A methionine on one of the target's helices anchors this site, with nonpolar neighbors around it and acidic side chains along one flank. The target is the methoxymalonate biosynthesis protein from Actinomycetes, and the binder is a helical miniprotein. Structures and binding changes alike are a computational model's predictions; none has been observed in an experiment.

Target sequence: MADDRIRNELRTFVRDRTGIETADGKDLFGQGLISSMFAMELVVYVEETFEVEIVGRDLALDNFRSIDAMATLVGRLRGDDAA

Starting binder sequence: MSEEDEEIIEAVVRELKKIVRKARRRGQKDYLEPFVDALASAILSLDDDEALEELKRVFKRNKRRFREALREADEEDPDTSFEDAFERIKKLLQ

That methionine is the target's Met40. In the starting design, Leu16 and Val20 on the binder's helix 1 and Ala40 on its helix 2 all pack on it. Nearby, the binder's Lys17 and Arg21 pair with the target's Glu47 and Glu48, Lys29 pairs with Glu41, and Asp37 hydrogen-bonds to the backbone of Ser36 and Met37. Every mutation below is in the binder. Each trial is compared with the baseline, the best design so far, and a variant replaces the baseline only if it is predicted to bind better.

Trial 1 enters Leu44 to Met and Ser45 to Glu; relative to the baseline, predicted binding improves, and the variant becomes the new baseline. On helix 2, Leu44 packs on the target's Leu59 and Leu61. Met44 keeps Leu61, adds Ala39, Met40 and Phe64, and forms a backbone-to-backbone hydrogen bond with Leu61. Residue 45, idle as serine, now packs on Leu61 as glutamate. Methionine's longer side chain may explain the wider nonpolar contact, but the two mutations' shares cannot be separated.

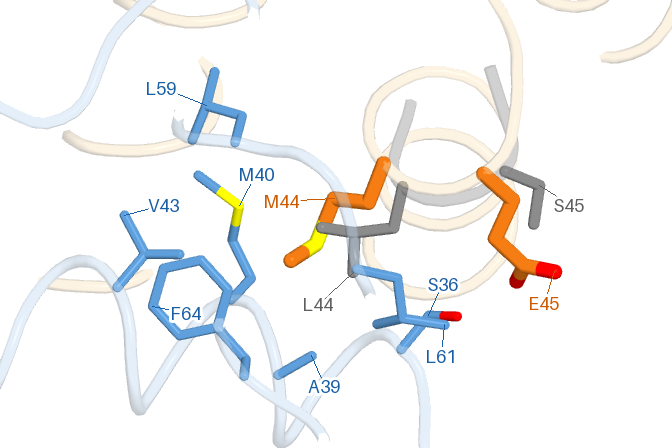
Leu44 to Met and Ser45 to Glu beside the target's Met40, Leu59, Leu61 and Phe64, with the old side chains in gray, the new ones in orange and the target's residues in blue. These views use one predicted model apiece and draw its polar contacts as dashes; the discussion ignores those that don't recur across predictions.

Once Arg25 to Asn, Glu33 to Leu and Ala40 to Gly are in the sequence (trial 2), predicted affinity is lower, so the baseline stays. Arg25, on helix 1, has a salt bridge with the target's Glu48, and Asn25 touches nothing steadily. Leu33 packs on Met37 just as Glu33 does. Gly40 loses Ser36 and only grazes Met40. The likeliest reason is the loss of a charge pair and of a small nonpolar contact together.

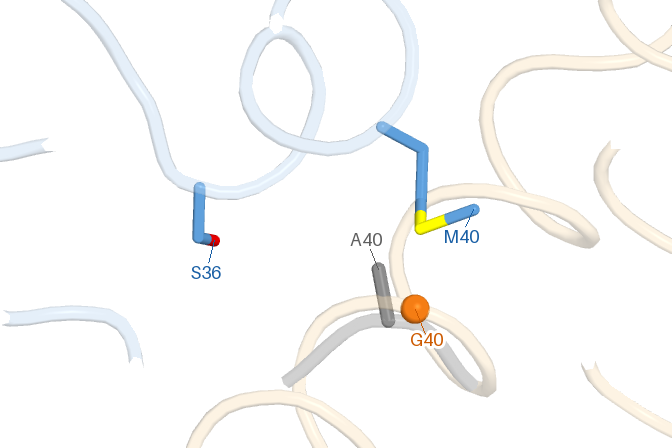
Ala40 to Gly on helix 2, facing the target's Ser36 and Met40.

It is the variant with Ala40 to Val and Met44 to Leu whose binding is modelled in trial 3, and that binding is weaker than the baseline's. The baseline is kept. Val40 packs on the target's Ser36 and Met40, as alanine does. Leu44 contacts only Leu59, giving up Ala39, Met40, Leu61, Phe64 and the backbone bond. Leu16 also loses Met40. The extra bulk at 40 may disturb how helix 2 sits, though Leu44 could equally be responsible.

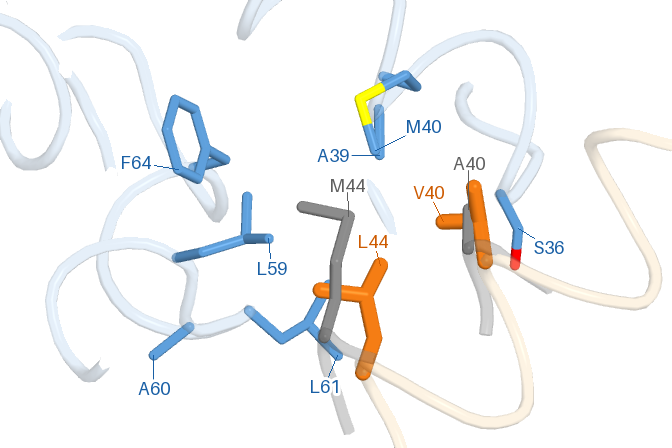
Ala40 to Val and Met44 to Leu, with the target's Ser36, Met40, Leu59 and Leu61.

If the binder takes on Leu16 to Glu, Arg21 to His and Asp37 to Gln (trial 4), its engagement with the target is predicted to be severely impaired, and the baseline stands. In the baseline, Leu16 packs on Met40, Arg21 pairs with Glu47 and Glu48, and Asp37 bonds to the backbone of Ser36 and Met37. The model gives no trustworthy pose for the variant, so its new contacts cannot be read. One plausible factor is Glu16, which would place a charge where a nonpolar side chain meets methionine.

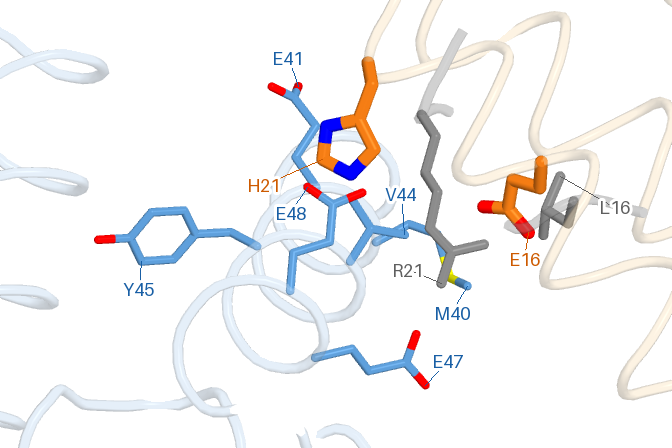
Leu16 to Glu and Arg21 to His, laid onto the earlier design's pose, near the target's Met40, Val44, Glu47 and Glu48.

With Leu16 to Trp, Arg24 to Lys, Val36 to Ala and Glu45 to Leu (trial 5), predicted binding comes out far weaker than the baseline's, which remains in place. Arg24 packs on the target's Tyr45 and pairs with Glu48, Val36 packs on Met37, and Glu45 packs on Leu61. Again the predicted pose is too uncertain to show what replaces these contacts. Tryptophan is much larger than leucine and may not fit at 16, but four mutations arrive together and none can be singled out.

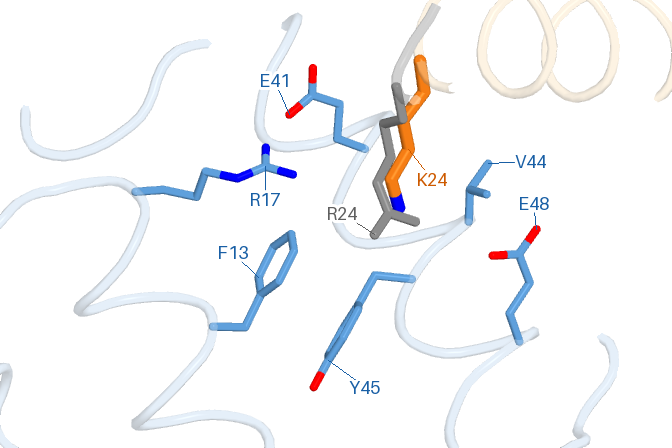
Arg24 to Lys on helix 1, with the target's Tyr45 and Glu48 among the residues drawn.

Trial 6 enters Asp30 to Glu, Asp48 to Leu and Ala51 to Arg; relative to the baseline, predicted binding improves, and this variant is carried forward. Residue 30 has no steady target contact before or after. On helix 3, however, two idle positions become engaged: Leu48 packs on the target's Gly56 and Arg57, and Arg51 hydrogen-bonds to the backbone of Gly56. The likely benefit is this new contact with the loop, shared between a nonpolar side chain and a long polar one.

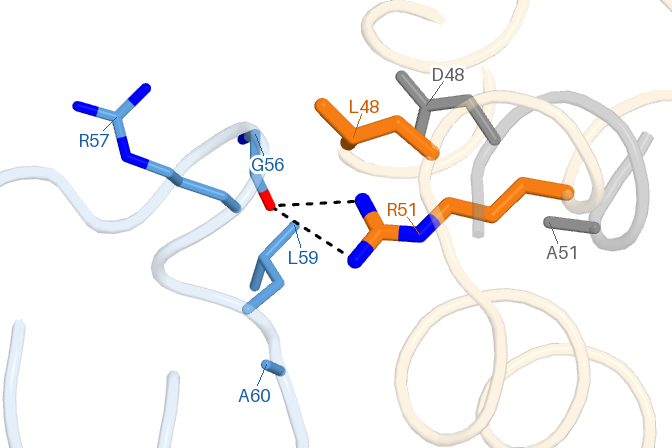
Asp48 to Leu and Ala51 to Arg on helix 3, by the target's Gly56 and Arg57.

Once Met44 to Gln and Arg51 to Lys are in the sequence (trial 7), predicted affinity is lower, and the baseline does not change. Gln44 keeps Leu61 and the backbone bond to it but loses the target's Ala39, Met40, Val43 and Phe64. Lys51 keeps the positive charge yet loses the bond to Gly56, and Leu48 no longer packs on Gly56. A polar amide is probably a poor match for the nonpolar surface around residue 44.

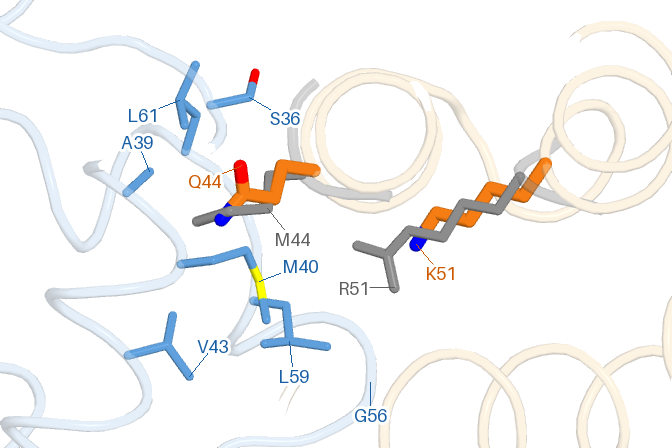
Met44 to Gln and Arg51 to Lys, with the target's Ala39, Met40, Gly56 and Leu61.

It is the variant with Val20 to Leu and Arg51 to Met whose binding is modelled in trial 8, and that binding is weaker than the baseline's, so the baseline holds. Leu20, on helix 1, still packs on the target's Met40 and Val44 but loses Glu41. Met51 has no steady contact, and Leu48 again lets go of Gly56. Methionine cannot hydrogen-bond through its side chain as arginine does, which may account for part of the loss.

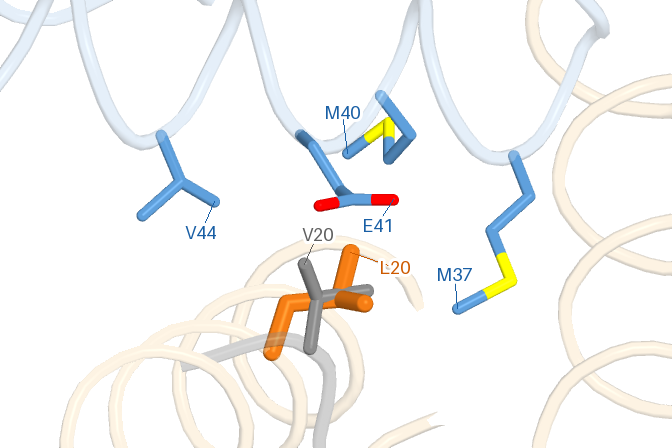
Val20 to Leu on helix 1, facing the target's Met40, Glu41 and Val44.

If the binder takes on Val13 to Ala, Glu15 to Asp, Gln28 to Leu and Met44 to Leu (trial 9), its engagement with the target is predicted to be enhanced, and the variant becomes the baseline. Ala13 only brushes Met40 and Leu59, where valine packs on Leu59. Residues 15 and 28 touch nothing steadily before or after. Leu44 exchanges Ala39, Val43 and Phe64 for Leu59 and Ala60, while keeping Met40, Leu61 and the backbone bond. Arg51 gains a bond to the backbone of Leu59. Leucine at 44 evidently can sit well here, unlike in trial 3, but the contacts do not show which mutation helps.

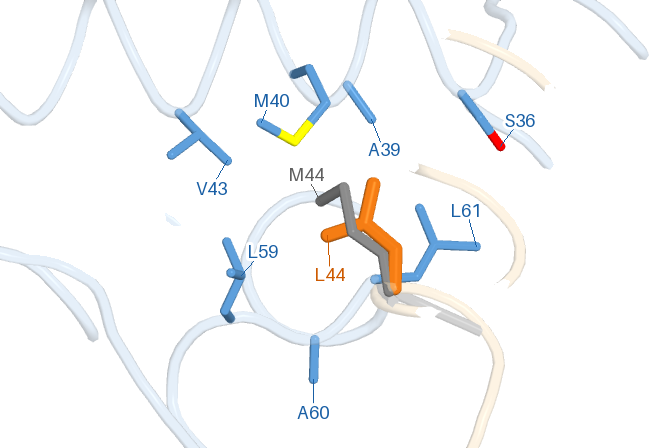
Met44 to Leu on helix 2, among the target's Met40, Leu59, Ala60 and Leu61.

With Glu10 to Asp and Leu16 to Tyr (trial 10), predicted binding comes out far weaker than the baseline's, which is retained. Asp10 keeps glutamate's contacts, packing on the target's Val55 and bonding to the backbone of Gly56. Tyr16 packs on Met40, which Leu16 merely grazes in this baseline. Yet Ala40 loses both Ser36 and Met40, and Asp37 loses its bond to the Ser36 backbone. Tyrosine's bulk may be displacing its neighbors, so a gained contact need not be a net gain.

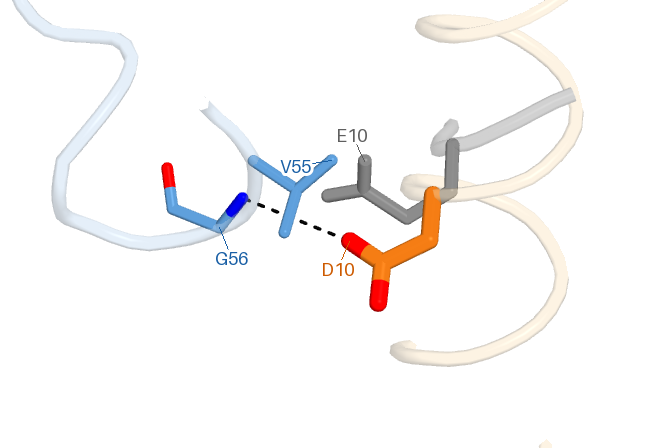
Glu10 to Asp on helix 1, near the target's Val55 and Gly56.

Trial 11 enters Glu10 to Ile, Arg21 to Val, Glu45 to Lys and Arg51 to Gln; relative to the baseline, predicted binding deteriorates sharply. The baseline stays. Ile10 still packs on Val55 but cannot keep the bond to Gly56. Val21 retains Val44 and loses the salt bridges to Glu47 and Glu48. Lys45 packs on Leu61 in place of Glu45's bond to Ser36, and Gln51 loses its bonds to Gly56 and Leu59. The simplest reading is that too many polar and charged partnerships vanish at once.

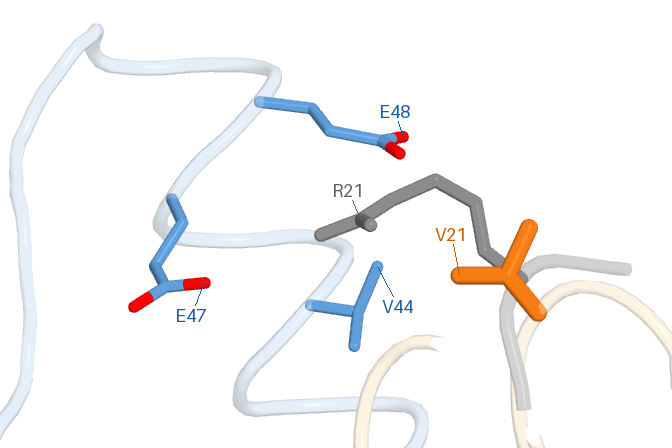
Arg21 to Val on helix 1, opposite the target's Val44, Glu47 and Glu48.

Once Glu45 to Ser and Leu48 to Asp are in the sequence (trial 12), predicted affinity is lower, and the baseline is unchanged. Ser45 gives up the bond to the target's Ser36, and the binder's Ser41 loses its own bond to that residue. Asp48 makes no steady contact where Leu48 packs on Gly56 and Arg57. Both new side chains are shorter than the ones they replace, which may be why they fail to reach.

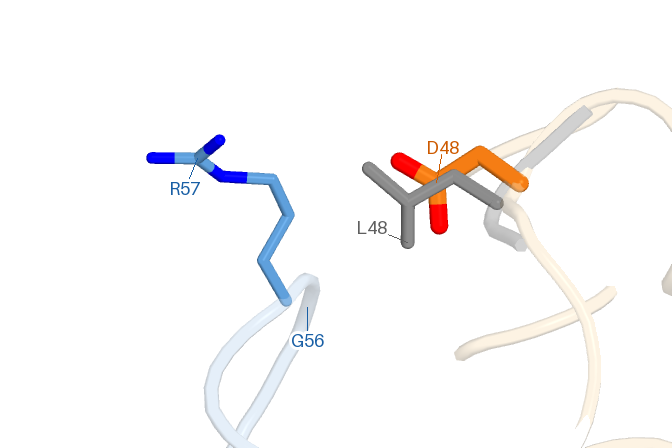
Leu48 to Asp on helix 3, by the target's Gly56 and Arg57.

It is the variant with Arg21 to Leu and Arg24 to Leu whose binding is modelled in trial 13, and that binding is far weaker than the baseline's, which is kept. Arg21 packs on the target's Val44 and pairs with Glu47 and Glu48; Arg24 also pairs with Glu48. The variant's pose is not reliable enough to read. Still, leucine carries no charge, so the acidic pair probably loses its main partners.

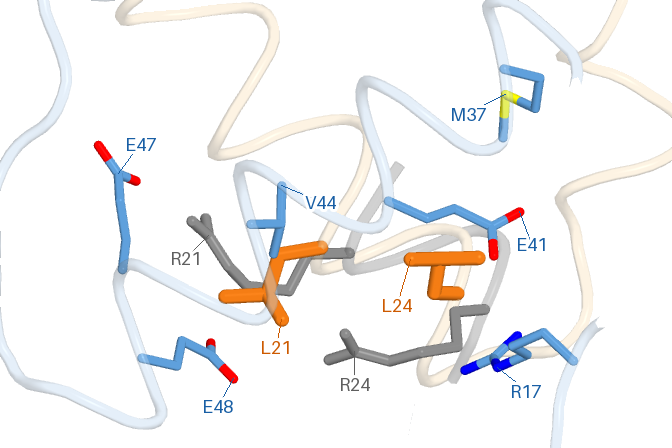
Arg21 to Leu and Arg24 to Leu, near the target's Glu47 and Glu48.

If the binder takes on Lys17 to Ala, Glu33 to Gln, Ala40 to Ile and Leu48 to Glu (trial 14), its engagement with the target is predicted to be severely impaired, so the baseline remains. Ala17 loses the salt bridge to Glu47 and the bond to the Ile54 backbone, and Gln33 only skims Ser35 and Met37. Ile40 gains Met37, while Glu48 keeps leucine's contacts and adds a bond to the Arg57 backbone. Those gains do not compensate, and the loss of lysine's charge and reach is a likely contributor.

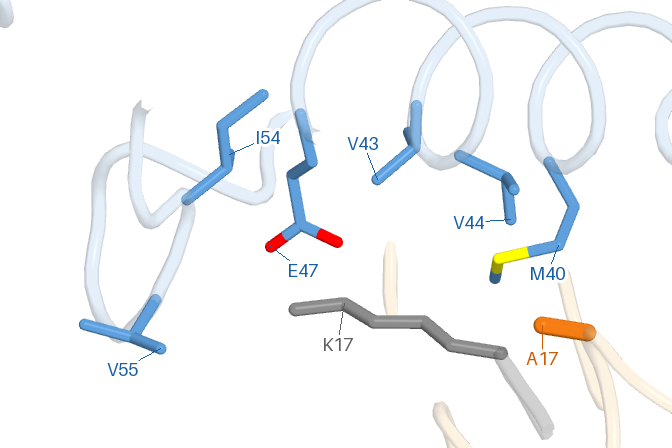
Lys17 to Ala on helix 1, with the target's Val44, Glu47 and Ile54.

With Val20 to Gln and Glu45 to Asp (trial 15), predicted binding comes out far weaker than the baseline's, which stands. Gln20 gains a bond to the Met37 backbone and still packs on Met40 and Glu41, but loses Val44. Asp45 barely reaches Leu61 and loses the bond to Ser36. Lys29 also stops packing on Met37 and Glu41. A polar side chain at 20 probably suits these nonpolar neighbors less well than valine.

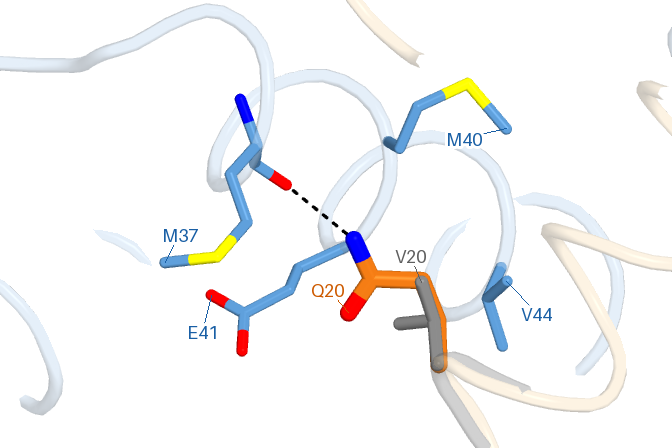
Val20 to Gln on helix 1, among the target's Met37, Met40, Glu41 and Val44.

Trial 16 enters Arg24 to His, Glu33 to Thr, Val36 to Glu and Arg51 to Leu; relative to the baseline, predicted binding deteriorates sharply, and the baseline is kept. At stake are Arg24's salt bridge to Glu48, the packing of Glu33 on Met37 and of Val36 on Met37 and Met40, and Arg51's bonds to the backbone of Gly56 and Leu59. No dependable pose emerges for the variant. Glu36 would set a charge against two methionines, one plausible cause among several.

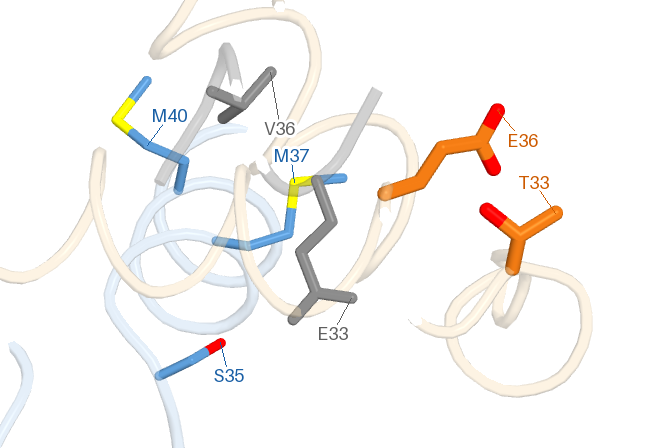
Glu33 to Thr and Val36 to Glu, laid onto the earlier design's pose, by the target's Ser35, Met37 and Met40.

Once Lys17 to Tyr, Asp37 to Phe and Leu48 to Tyr are in the sequence (trial 17), predicted affinity is far lower, and the baseline persists. Lys17 serves Glu47 and the Ile54 backbone, Asp37 the backbone of Ser36 and Met37, and Leu48 packs on Gly56 and Arg57. The model does not settle on a pose for the variant. Three bulky aromatic rings, two of them replacing charged side chains, are probably hard to accommodate.

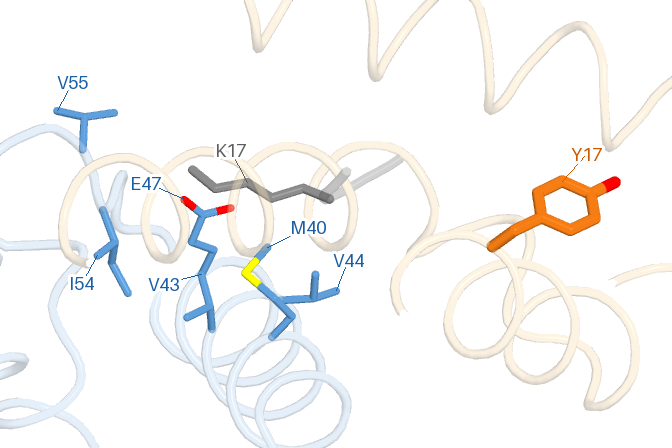
Lys17 to Tyr, laid onto the earlier design's pose, near the target's Val44, Glu47 and Ile54.

It is the variant with Leu44 to Ile and Ala85 to Phe whose binding is modelled in trial 18, and that binding is far weaker than the baseline's, so nothing is carried forward. Ile44 keeps Met40, Leu61 and the backbone bond and gains Ala39, but loses Leu59 and Ala60. Lys29 loses its packing on Met37 and Glu41. Residue 85, on helix 4, touches nothing steadily in either form. These contacts do not fully explain so large a drop.

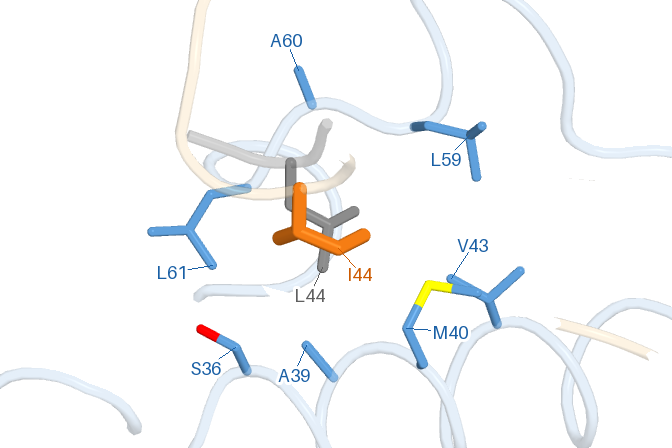
Leu44 to Ile on helix 2, with the target's Ala39, Met40, Leu59 and Leu61.

If the binder takes on Glu33 to Gly, Asp37 to Leu and Ala40 to Val (trial 19), its engagement with the target is predicted to be severely impaired, and the baseline stays. Glu33 packs on Met37, Asp37 bonds to the backbone of Ser36 and Met37, and Ala40 packs on Ser36 and Met40. The variant has no pose clear enough to compare. Leu37 cannot make aspartate's hydrogen bonds, which likely matters, although the other two mutations may contribute.

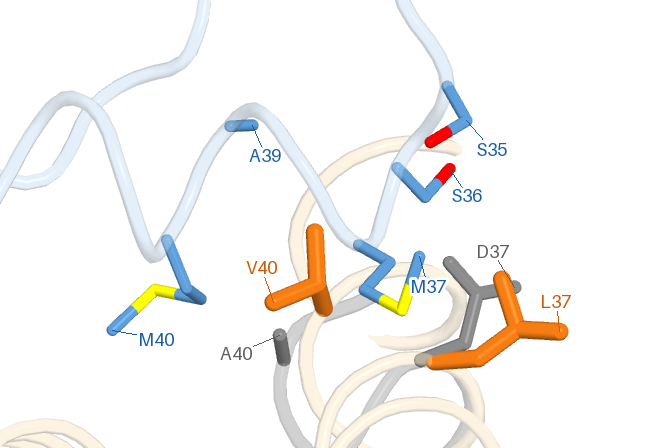
Asp37 to Leu and Ala40 to Val on helix 2, by the target's Ser36, Met37 and Met40.

The best design overall is the trial 9 variant, predicted to bind far more strongly than the starting design. It differs from the start at residues 13, 15, 28, 30, 45, 48 and 51, while residue 44 is leucine once more.

Final binder sequence: MSEEDEEIIEAVARDLKKIVRKARRRGLKEYLEPFVDALASAILELDLDERLEELKRVFKRNKRRFREALREADEEDPDTSFEDAFERIKKLLQ

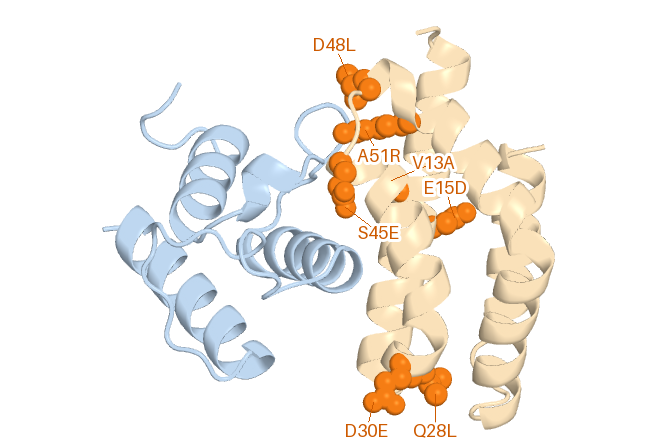
The whole final complex, with the target in pale blue, the binder in pale orange and the side chains that differ from the start as orange spheres.

What the predictions favor is a binder that matches each part of this site in kind. Every trial combines mutations, so each lesson about a single position is tentative.

Facing the target's Glu47 and Glu48, helix 1 wants long, positively charged side chains: Lys17, Arg21 and Arg24. Every variant that replaces one of them is predicted to be far worse, including the one with lysine at 24. Around Met37 and Met40, the predictions favor nonpolar side chains of modest size: Leu16, Val20 and Val36. Charge or an aromatic ring at 16, a polar amide at 20 and a charge at 36 all appear in losing variants. Residue 44 should be nonpolar too. Methionine and leucine each appear in improved designs, glutamine and isoleucine only in weaker ones, and leucine's value seems to depend on its surroundings.

Asp37 is best left alone, since it bonds to the backbone of Ser36 and Met37 and no replacement tried does well. Ala40 seems to want to stay small but not vanish: glycine, valine and isoleucine all occur in losing combinations. Glu45, which bonds to Ser36 in the final design, has no successful substitute either.

At the loop around Gly56, the predictions favor Leu48 for packing and Arg51 for hydrogen bonds to the backbone; lysine, methionine, glutamine and leucine at 51 all accompany weaker binding. The broadest caution is that a new contact is not enough. Tyr16, Ile40 and Glu48 each gain one, yet each belongs to a variant predicted to bind far worse.